Substitutions in an antibody Fv designed against Repressor

The target, Repressor: MFSQNLKYLREKKGMEQLDLAKALGRKSASSISEWEKGKYTPKMKTLNEISKLFNVNIDDLMTKDLSSDQNPETIAAHLDYSDLTEEEQKEVENFIDYIRNRRK

The starting Fv, with each chain numbered sequentially: VH: EVKLQESGGGLVQPGGSLKLSCATSGFTVSDYEMYWVRQTPEKRLEWVAYIMPLEGSTYYPDTVKGRFTISRDNAKNTLYLQMSRLKSEDTAMYYCARDRGLYGMDYWGQGTTVTVSS VL: DIVLTQSPSSLSASLGDTITITCHASQNVKQWLSWYQQKPGNIPKLLIYKASSLQTGVPSRFSGSGSGTGFTLTISSLQPEDIATYYCQQDWGRSSTFGGGTKLEIK

In silico complex, binder last:
């Protein structure tokens, strides 16, 4: 997932590979090209820098398709319960959390 | 608590210069994409500069490129906008804003007014 | 650069109505469109990001949809506090541009 996400995030920012290399304090794009081809994964220090540069946590960067329009957690957060009291809304949120944790 | 506070606005003649400051607290300024966005008297919103996290690549629209410079002082946790060769169309309320990259501009300052008039 | 065209430029509606505001992008911006609310005398406030994701603390009567070049903000069950100007914003690529705004009045 990492190689696809890195390319997507770079393109979302309108960066060429050299622009991304410079943003990471590098002089050439060669490592960027190899990462995007999936030849190898950068070291943890570099993953932390990429995470900070794009404001995305490392787990998502490595495991989620960041080009996806939505994920199940985001959809569930948009359920309409505006007709509920504050206490009832809290109860619904706790129930959702319970169901999510029960499956794990 | 995240806070942003702009300062340095004022009245300037055409061709003049100003340097705006944005004091930030509650986060590290170099960890976020930071923007200057202006609101014209007609209430239009226009980005005028942003700086990327980390090494801090900077970007500008053609309307201000070469006249405006965004920068930051990480030790002071402060963002700057150096404006030069000001024109009447630069008259606006200037906001600094924190951008979460994929998740929009979640915190804005209160703004500082720049008026360019003879 | 990518141009965002909002429609309508202004709109008057009754309490309890459902209204829609559209934003058209001159180029494909994928899902990278946000909506902001600016109440009179206040600073802009993020409502929707990534076309349809609701910002924390925003009432669920606000919703966003669309992708590519066509986007819609929907406000259901209009409340008095919804009097504001609404802006779309895209950030695909190097530029970050805003729509011209839609001024909402409640009669």
């Amino acid at each position: 997932m990492f190689s696809q996400n890195l390319k997507y995030l770079r393109e979302k920012k309108g960066m060429e590979q050299l622009d991304l290399a410079k943003a990471l304090g590098r002089k050439s794009a060669s490592s960027i090209s190899e990462w995007e081809k999936g030849k190898y994964t950068p070291k943890m220090k570099t993953l932390n820098e990429i995470s900070k540069l794009f404001n995305v946590n490392i787990d998502d960067l490595m495991t989620k398709d960041l080009s996806s329009d939505q994920n199940p957690e985001t959809i569930a957060a948009h359920l309409d319960y505006s007709d509920l009291t504050e206490e009832e809304q809290k109860e619904v949120e706790n129930f959702i959390d319970y169901i999510r944790n029960r499956r794990k | 608590e995240v806070k942003l506070q702009e300062s340095g606005g004022g009245l300037v003649q055409p061709g003049g210069s100003l340097k705006l400051s944005c004091a930030t607290s509650g986060f590290t300024v170099s960890d976020y994409e930071m923007y200057w966005v202006r609101q014209t008297p007609e209430k239009r919103l226009e980005w005028v500069a942003y700086i990327m996290p980390l090494e801090g690549s900077t970007y500008y629209p053609d309307t201000v490129k070469g006249r405006f410079t965004i920068s930051r002082d990480n030790a002071k946790n402060t963002l700057y906008l150096q404006m030069s060769r000001l024109k009447s169309e630069d008259t606006a309320m200037y906001y600094c804003a924190r951008d979460r990259g994929l998740y929009g501009m979640d915190y804005w300052g209160q703004g500082t007014t720049v008026t360019v008039s003879s | 650069d990518i141009v965002l065209t909002q429609s309508p430029s202004s709109l008057s509606a009754s309490l309890g109505d459902t209204i829609t505001i559209t934003c058209h992008a001159s180029q494909n911006v994928k899902q990278w469109l946000s909506w902001y609310q600016q109440k009179p005398g206040n600073i802009p406030k993020l409502l929707i990001y990534k076309a349809s994701s609701l910002q924390t603390g925003v009432p669920s009567r606000f919703s966003g949809s669309g992708s590519g070049t066509g986007f819609t903000l929907t406000i259901s069950s209009l409340q008095p506090e919804d009097i504001a100007t609404y802006y779309c914003q895209q950030d695909w690529g190097r530029s970050s541009t805003f729509g011209g705004g839609t001024k909402l009045e409640i009669k």

All structures here, and every gain, loss or lack of change in binding, were computed rather than measured.

The first variant combined light Q31N, S53N and D91S. Light Q31 had hydrogen-bonded to target Y8 and the S67 backbone, light S53 had no stable partner, and light D91 held target K12 through a backbone hydrogen bond and a salt bridge. Predicted binding was about the same, and the starting design remained the parent sequence. Light N31 bonded to target D69, light N53 grazed the target, and heavy L102 lost its packing against target K12. Light S91 kept the backbone bond and replaced the salt bridge with a hydrogen bond, so the new polar contacts may have offset the losses.

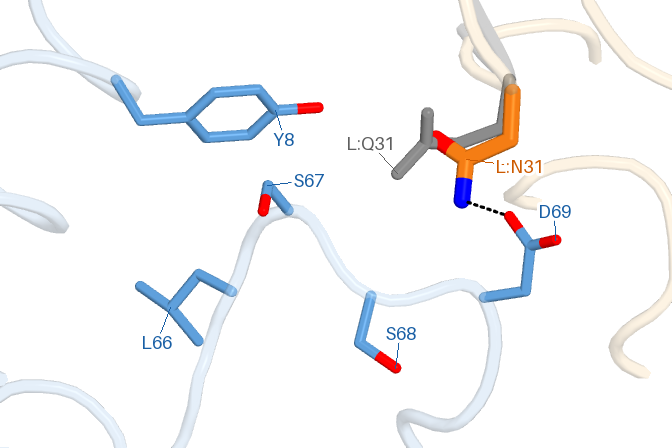
Light Q31N near target Y8, S67 and D69, with the old side chain gray, the new one orange and target residues blue. Each close-up shows one of several predicted models, with close polar atoms joined by dashes; the text counts only contacts that most of the models share.

Light R94I replaced an arginine that lay against target G14, hydrogen-bonded to its backbone and formed a salt bridge with target D19. The variant was predicted to bind far worse, and it could not be placed reliably on the target. Isoleucine has neither a charge nor a side-chain donor, so losing those polar links was the likely cause.

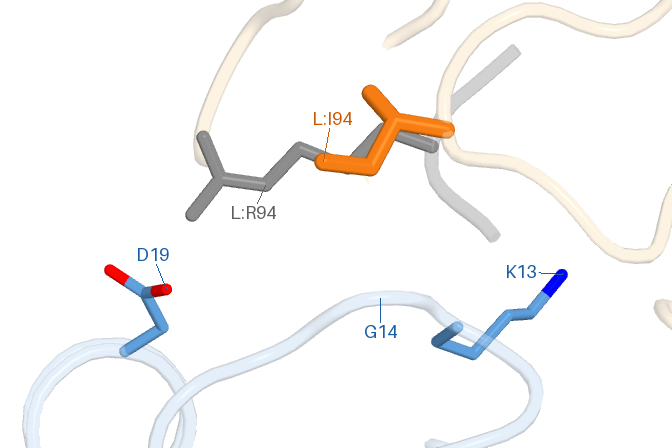
Light R94I overlaid on the parent pose, near target G14 and D19.

Heavy L54F and S57D came together with light W32R. Heavy L54 had rested against target E49, K52 and L53, heavy S57 had brushed target A23, and light W32 had contacted target Y8 and K12, with a hydrogen bond to Y8. Modelled binding was far worse. No dependable structure emerged, and although removing the tryptophan ring was a plausible cost, no single substitution could be blamed.

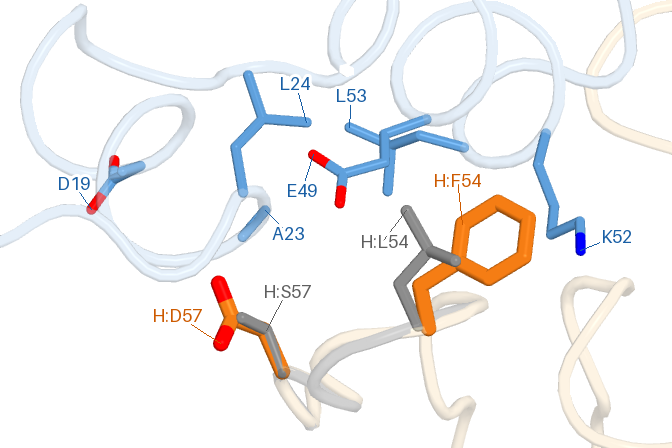
Heavy L54F and S57D overlaid on the parent pose, near target A23, E49, K52 and L53.

The next variant joined heavy L54R to light S53T and L54F. Of the old residues, only the heavy-chain leucine had steady contacts, with target E49, K52 and L53. This combination was predicted to bind worse. Its pose was uncertain, leaving the loss of leucine packing as a reasonable but unproven explanation.

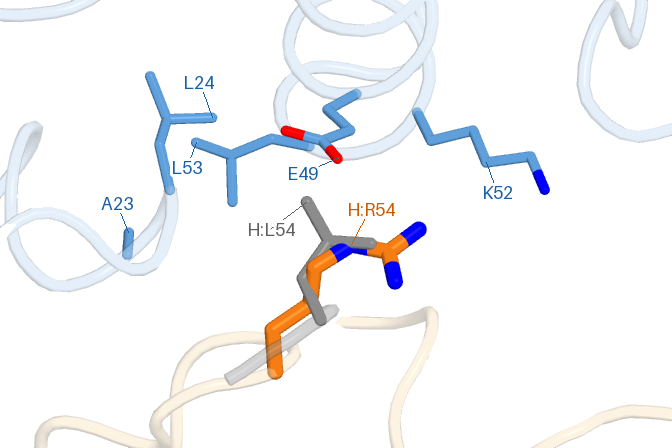
Heavy L54R near target E49, K52 and L53.

Heavy P53R, light W32K and light R94Q changed residues that had touched target L53, target Y8 and K12, and target G14 and D19, respectively. The prediction was for far worse binding, again without a trustworthy pose. Several parts of the interface were altered at once, so their effects could not be separated.

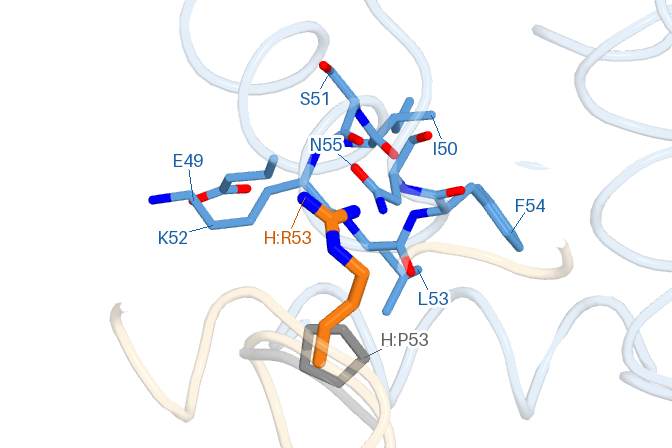
Heavy P53R overlaid on the parent pose, near target K52, L53 and F54.

Heavy L54S, made alone, shortened the side chain lying against target E49, K52 and L53. It was predicted to bind far worse. The new contacts could not be established, but a small polar serine probably could not cover the target's leucine and the carbon stretches of its neighboring charged side chains.

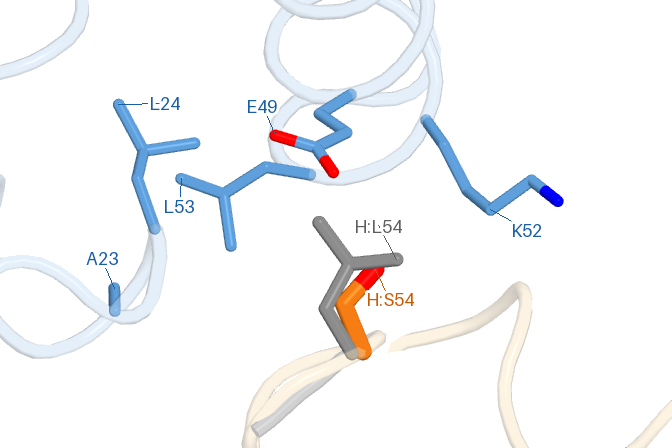
Heavy L54S overlaid on the parent pose, near target E49, K52 and L53.

Light G93R added a side chain where glycine had made a backbone-to-backbone hydrogen bond with target K12. Predicted binding hardly moved, and the parent sequence stayed as it was. The arginine preserved that bond, added another to the target E11 backbone and leaned on target G14. Meanwhile heavy E55 lost contact with target G25, and light W92 with target E11, perhaps cancelling the gains.

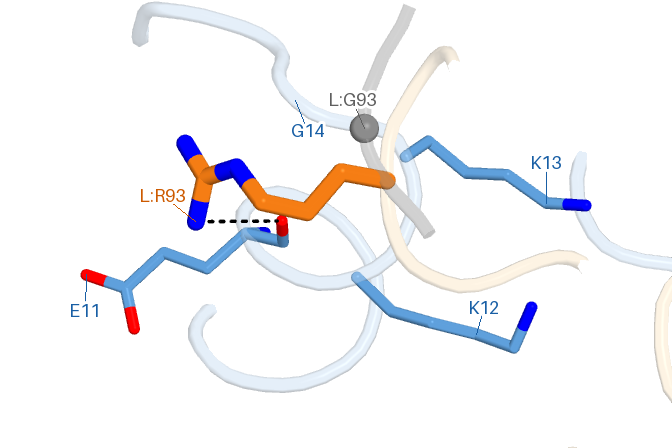
Light G93R near target E11, K12 and G14.

Heavy Y59W was combined with light S52Y and S95E. The tyrosine had only grazed target M15, and neither serine had a lasting contact. Predicted to bind better, this variant became the parent sequence. Heavy W59 packed against target D19, while light Y52 lay along target Q70, N71 and P72 and hydrogen-bonded to the Q70 and N71 backbones. Light E95 found no partner, and light R94 lost its packing on target G14. The added aromatic surface probably helped, though no substitution was tested alone.

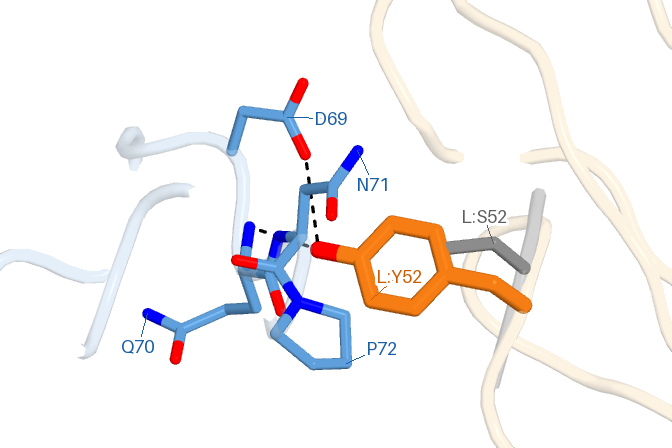
Light S52Y near target Q70, N71 and P72.

Heavy E55R reversed the charge of a residue that had touched target A23 and G25. The variant was predicted to bind far better and was carried forward. Arginine hydrogen-bonded to the target A23 backbone, packed against target L24 and G25, and formed a salt bridge with target E49. A long, positive donor apparently suited this combination of backbone carbonyl and acidic side chain, outweighing the loss of heavy L54's contact with target L53 and light Y52's bond to target N71.

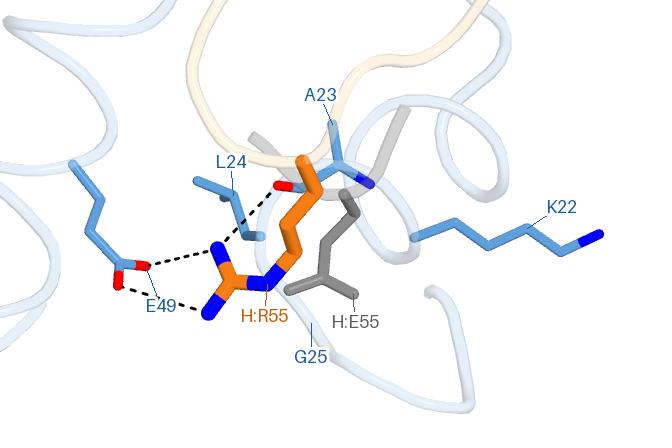
Heavy E55R near target A23, L24, G25 and E49.

Heavy L54F was then tried alone, at a leucine that now contacted target E49 and K52. Binding was predicted to be worse. Phenylalanine retained only the E49 contact, and neighboring heavy R55 lost both its salt bridge and its hydrogen bond, although light Y52 gained a bond to target D69. The bulkier ring seemed to disturb the arginine's placement.

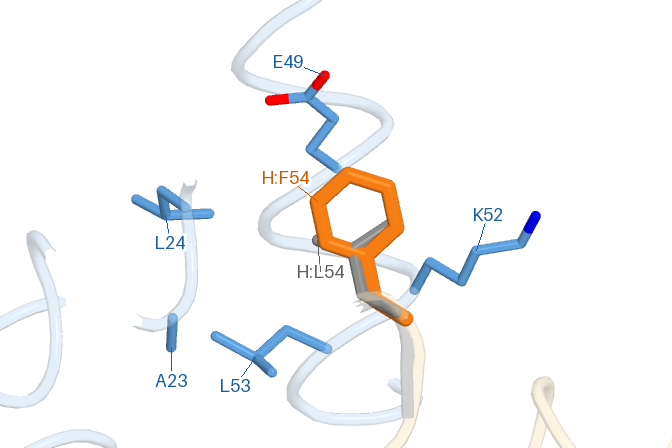
Heavy L54F near target A23, E49 and K52.

Heavy Y35R replaced a tyrosine that had only brushed target K13. This variant was predicted to bind better and became the new parent sequence. The arginine itself made no persistent target contact. Instead the pose shifted, with heavy W59 moving from target D19 to M15 and heavy M52 leaving target K13. The benefit may have been indirect, as these contacts did not clearly explain it.

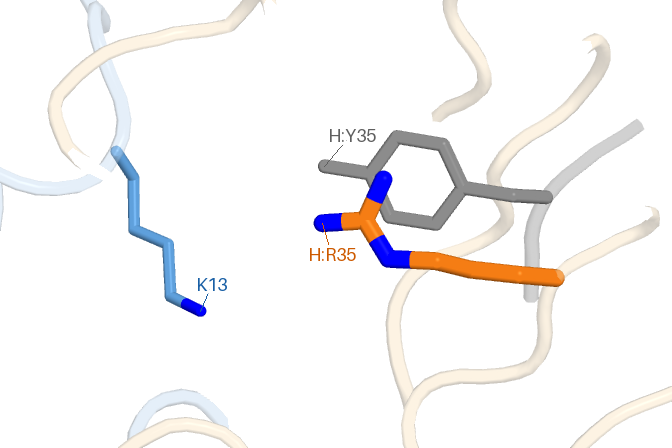
Heavy Y35R near target K13.

Light R94Y put an aromatic ring in place of the arginine that engaged target G14 and D19. Computed binding was far worse. Tyrosine made only a backbone-to-backbone bond with target K13, and packing was lost between heavy W59 and target M15, heavy L102 and target L9, and light W92 and target Y8. Bulk apparently could not stand in for the arginine's polar links.

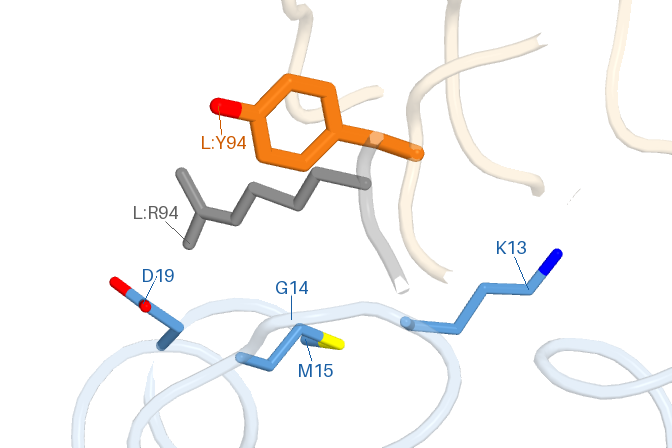
Light R94Y near target K13, G14 and D19.

Light Q31R changed a glutamine that by now only skimmed target Y8 and L66 through S68. Predicted binding was essentially unchanged, so glutamine stayed. The arginine hydrogen-bonded to the target L66 and S68 backbones and rested on target D69. Bonds to a loop may only have repaid the cost of displacing water and ordering flexible groups.

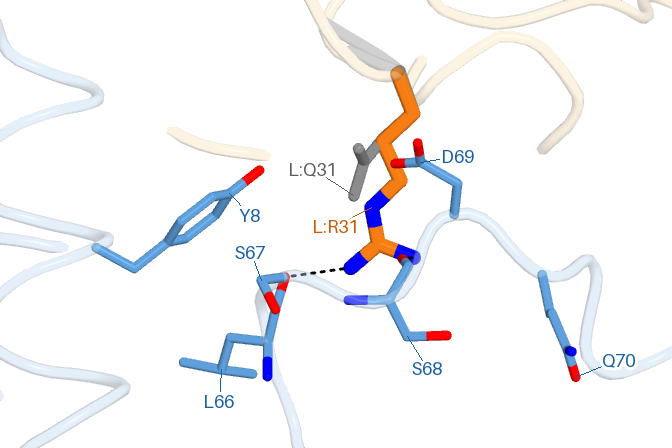
Light Q31R near target L66, S68 and D69.

Light Y52W enlarged the ring that lay along target Q70, N71 and P72 and bonded to the Q70 and N71 backbones. The variant was predicted to bind about as well as the parent sequence and was not kept. Tryptophan packed against target D69, Q70 and N71 without those hydrogen bonds, suggesting that they were dispensable.

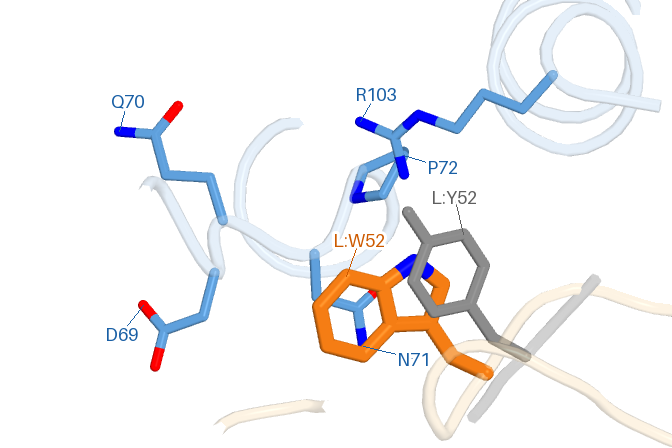
Light Y52W near target D69, Q70, N71 and P72.

Heavy L54Y and G101R were made along with light Y52F. Heavy L54 had again been touching target E49, K52 and L53, heavy G101 had grazed target K12 and K13, and light Y52 had held target Q70 through P72. Together they were predicted to bind far worse. In a shifted pose, heavy Y54 touched only target K52, and light F52 only target N71 and P72. Heavy R101 bonded to the target K52 and L53 backbones and packed against target L53 and F54. However, light R94 lost its salt bridge and packing, and heavy D31 its packing on target K52, so the new contacts probably came at the expense of more valuable ones.

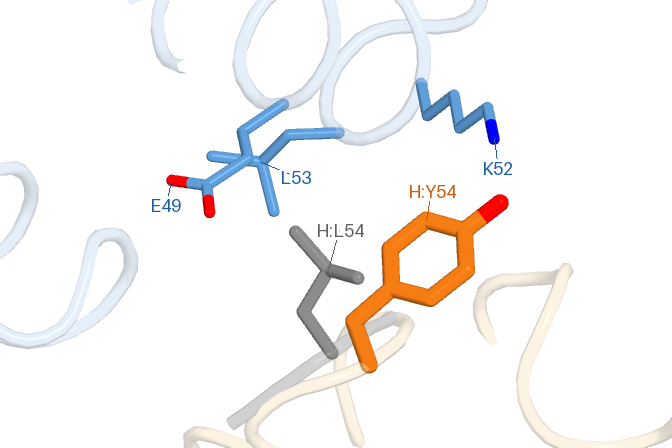
Heavy L54Y near target E49, K52 and L53.

Light Y52N exchanged the ring lying on target Q70 through P72 for a small amide. Modelled binding stayed about level, and tyrosine was retained. Asparagine hydrogen-bonded to target N71, while light Q31 gained bonds to target Y8 and the S68 backbone. Either these compensated, or the ring contributed less than its contacts implied.

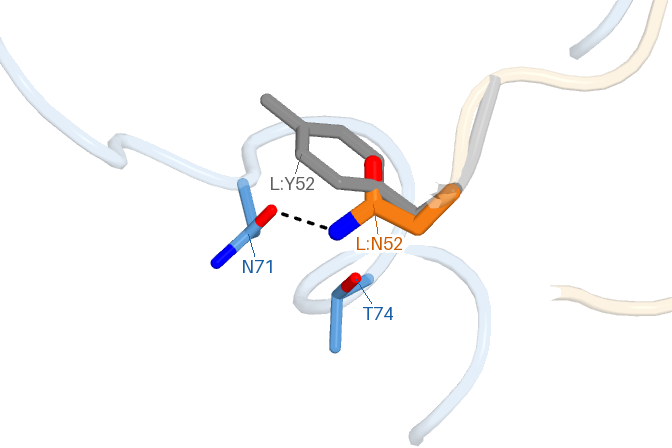
Light Y52N near target N71 and T74, with the parent overlaid on the new pose.

Light R94E reversed the charge of the residue that bonded to target G14 and paired with target D19. Far worse binding was predicted. The glutamate had no stable target contact, the pose shifted, and heavy D31 lost its packing on target K52. As with isoleucine and tyrosine, losing the arginine's interactions was the likely cause, perhaps compounded here by repulsion from target D19.

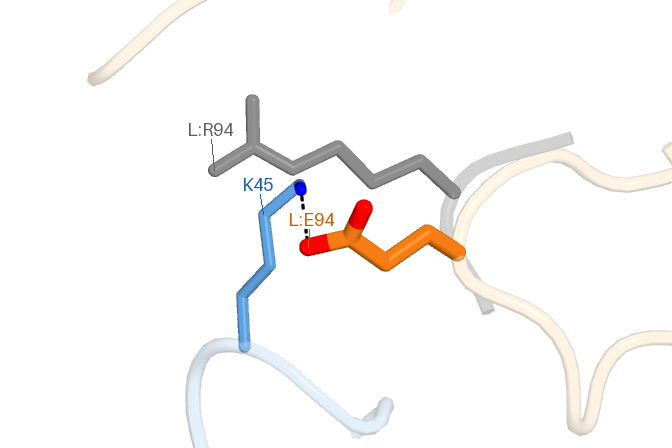
Light R94E with target K45, with the parent overlaid on the new pose.

Light S96L altered a serine with no consistent target contact. It made little difference to predicted binding and was not adopted. Leucine also stayed clear of the target, which probably explained the neutral result. Elsewhere, heavy M52 gained packing on target A23 and light W92 lost it on target E11.

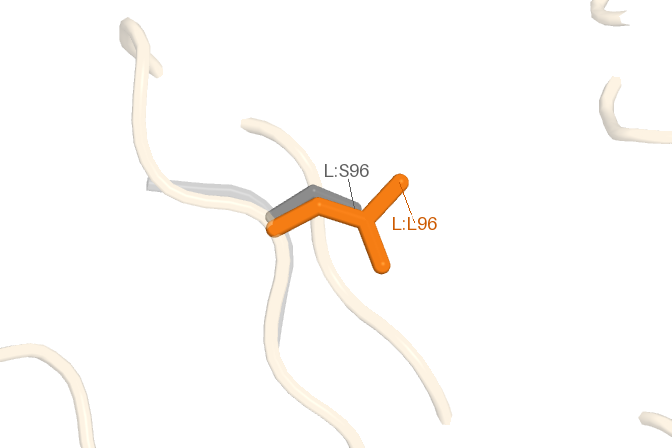
Light S96L, with no target residue close enough to be drawn.

The best design carried heavy Y35R, E55R and Y59W with light S52Y and S95E. It had a confidently modelled interface and was predicted to bind far better than the start.

Its sequence: VH: EVKLQESGGGLVQPGGSLKLSCATSGFTVSDYEMRWVRQTPEKRLEWVAYIMPLRGSTWYPDTVKGRFTISRDNAKNTLYLQMSRLKSEDTAMYYCARDRGLYGMDYWGQGTTVTVSS VL: DIVLTQSPSSLSASLGDTITITCHASQNVKQWLSWYQQKPGNIPKLLIYKAYSLQTGVPSRFSGSGSGTGFTLTISSLQPEDIATYYCQQDWGRESTFGGGTKLEIK

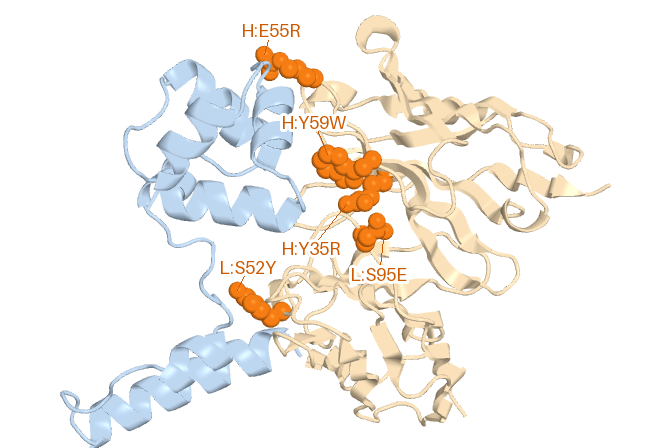
The final complex, with the target pale blue, the binder pale orange and side chains that differ from the start as orange spheres.

Overall, the predictions favored arginines that could reach both an acidic side chain and nearby backbone: light R94 at target D19 and G14, and heavy R55 at target E49 and A23. They also favored leucine at heavy 54, against target E49, K52 and L53. Every variant that replaced light R94 or heavy L54 fared worse, so neutral or acidic residues at the former, and small polar or aromatic ones at the latter, were the clearest things to avoid. Arginine was preferred to tyrosine at heavy 35, for no evident reason.

The favored design also met the target's lysines with acids, pairing heavy D31 with target K52, heavy E33 with target K13 and light D91 with target K12, while light W32 and W92 covered target Y8 and K12. None of these was tested alone, though both variants with a basic residue at light 32 fared far worse, and one with serine at light 91 held level. Light 31, 52, 93 and 96 tolerated change, and extra contacts alone did not ensure better predicted binding. The predictions favored additions that left the arginine links and the leucine's place at the interface largely intact.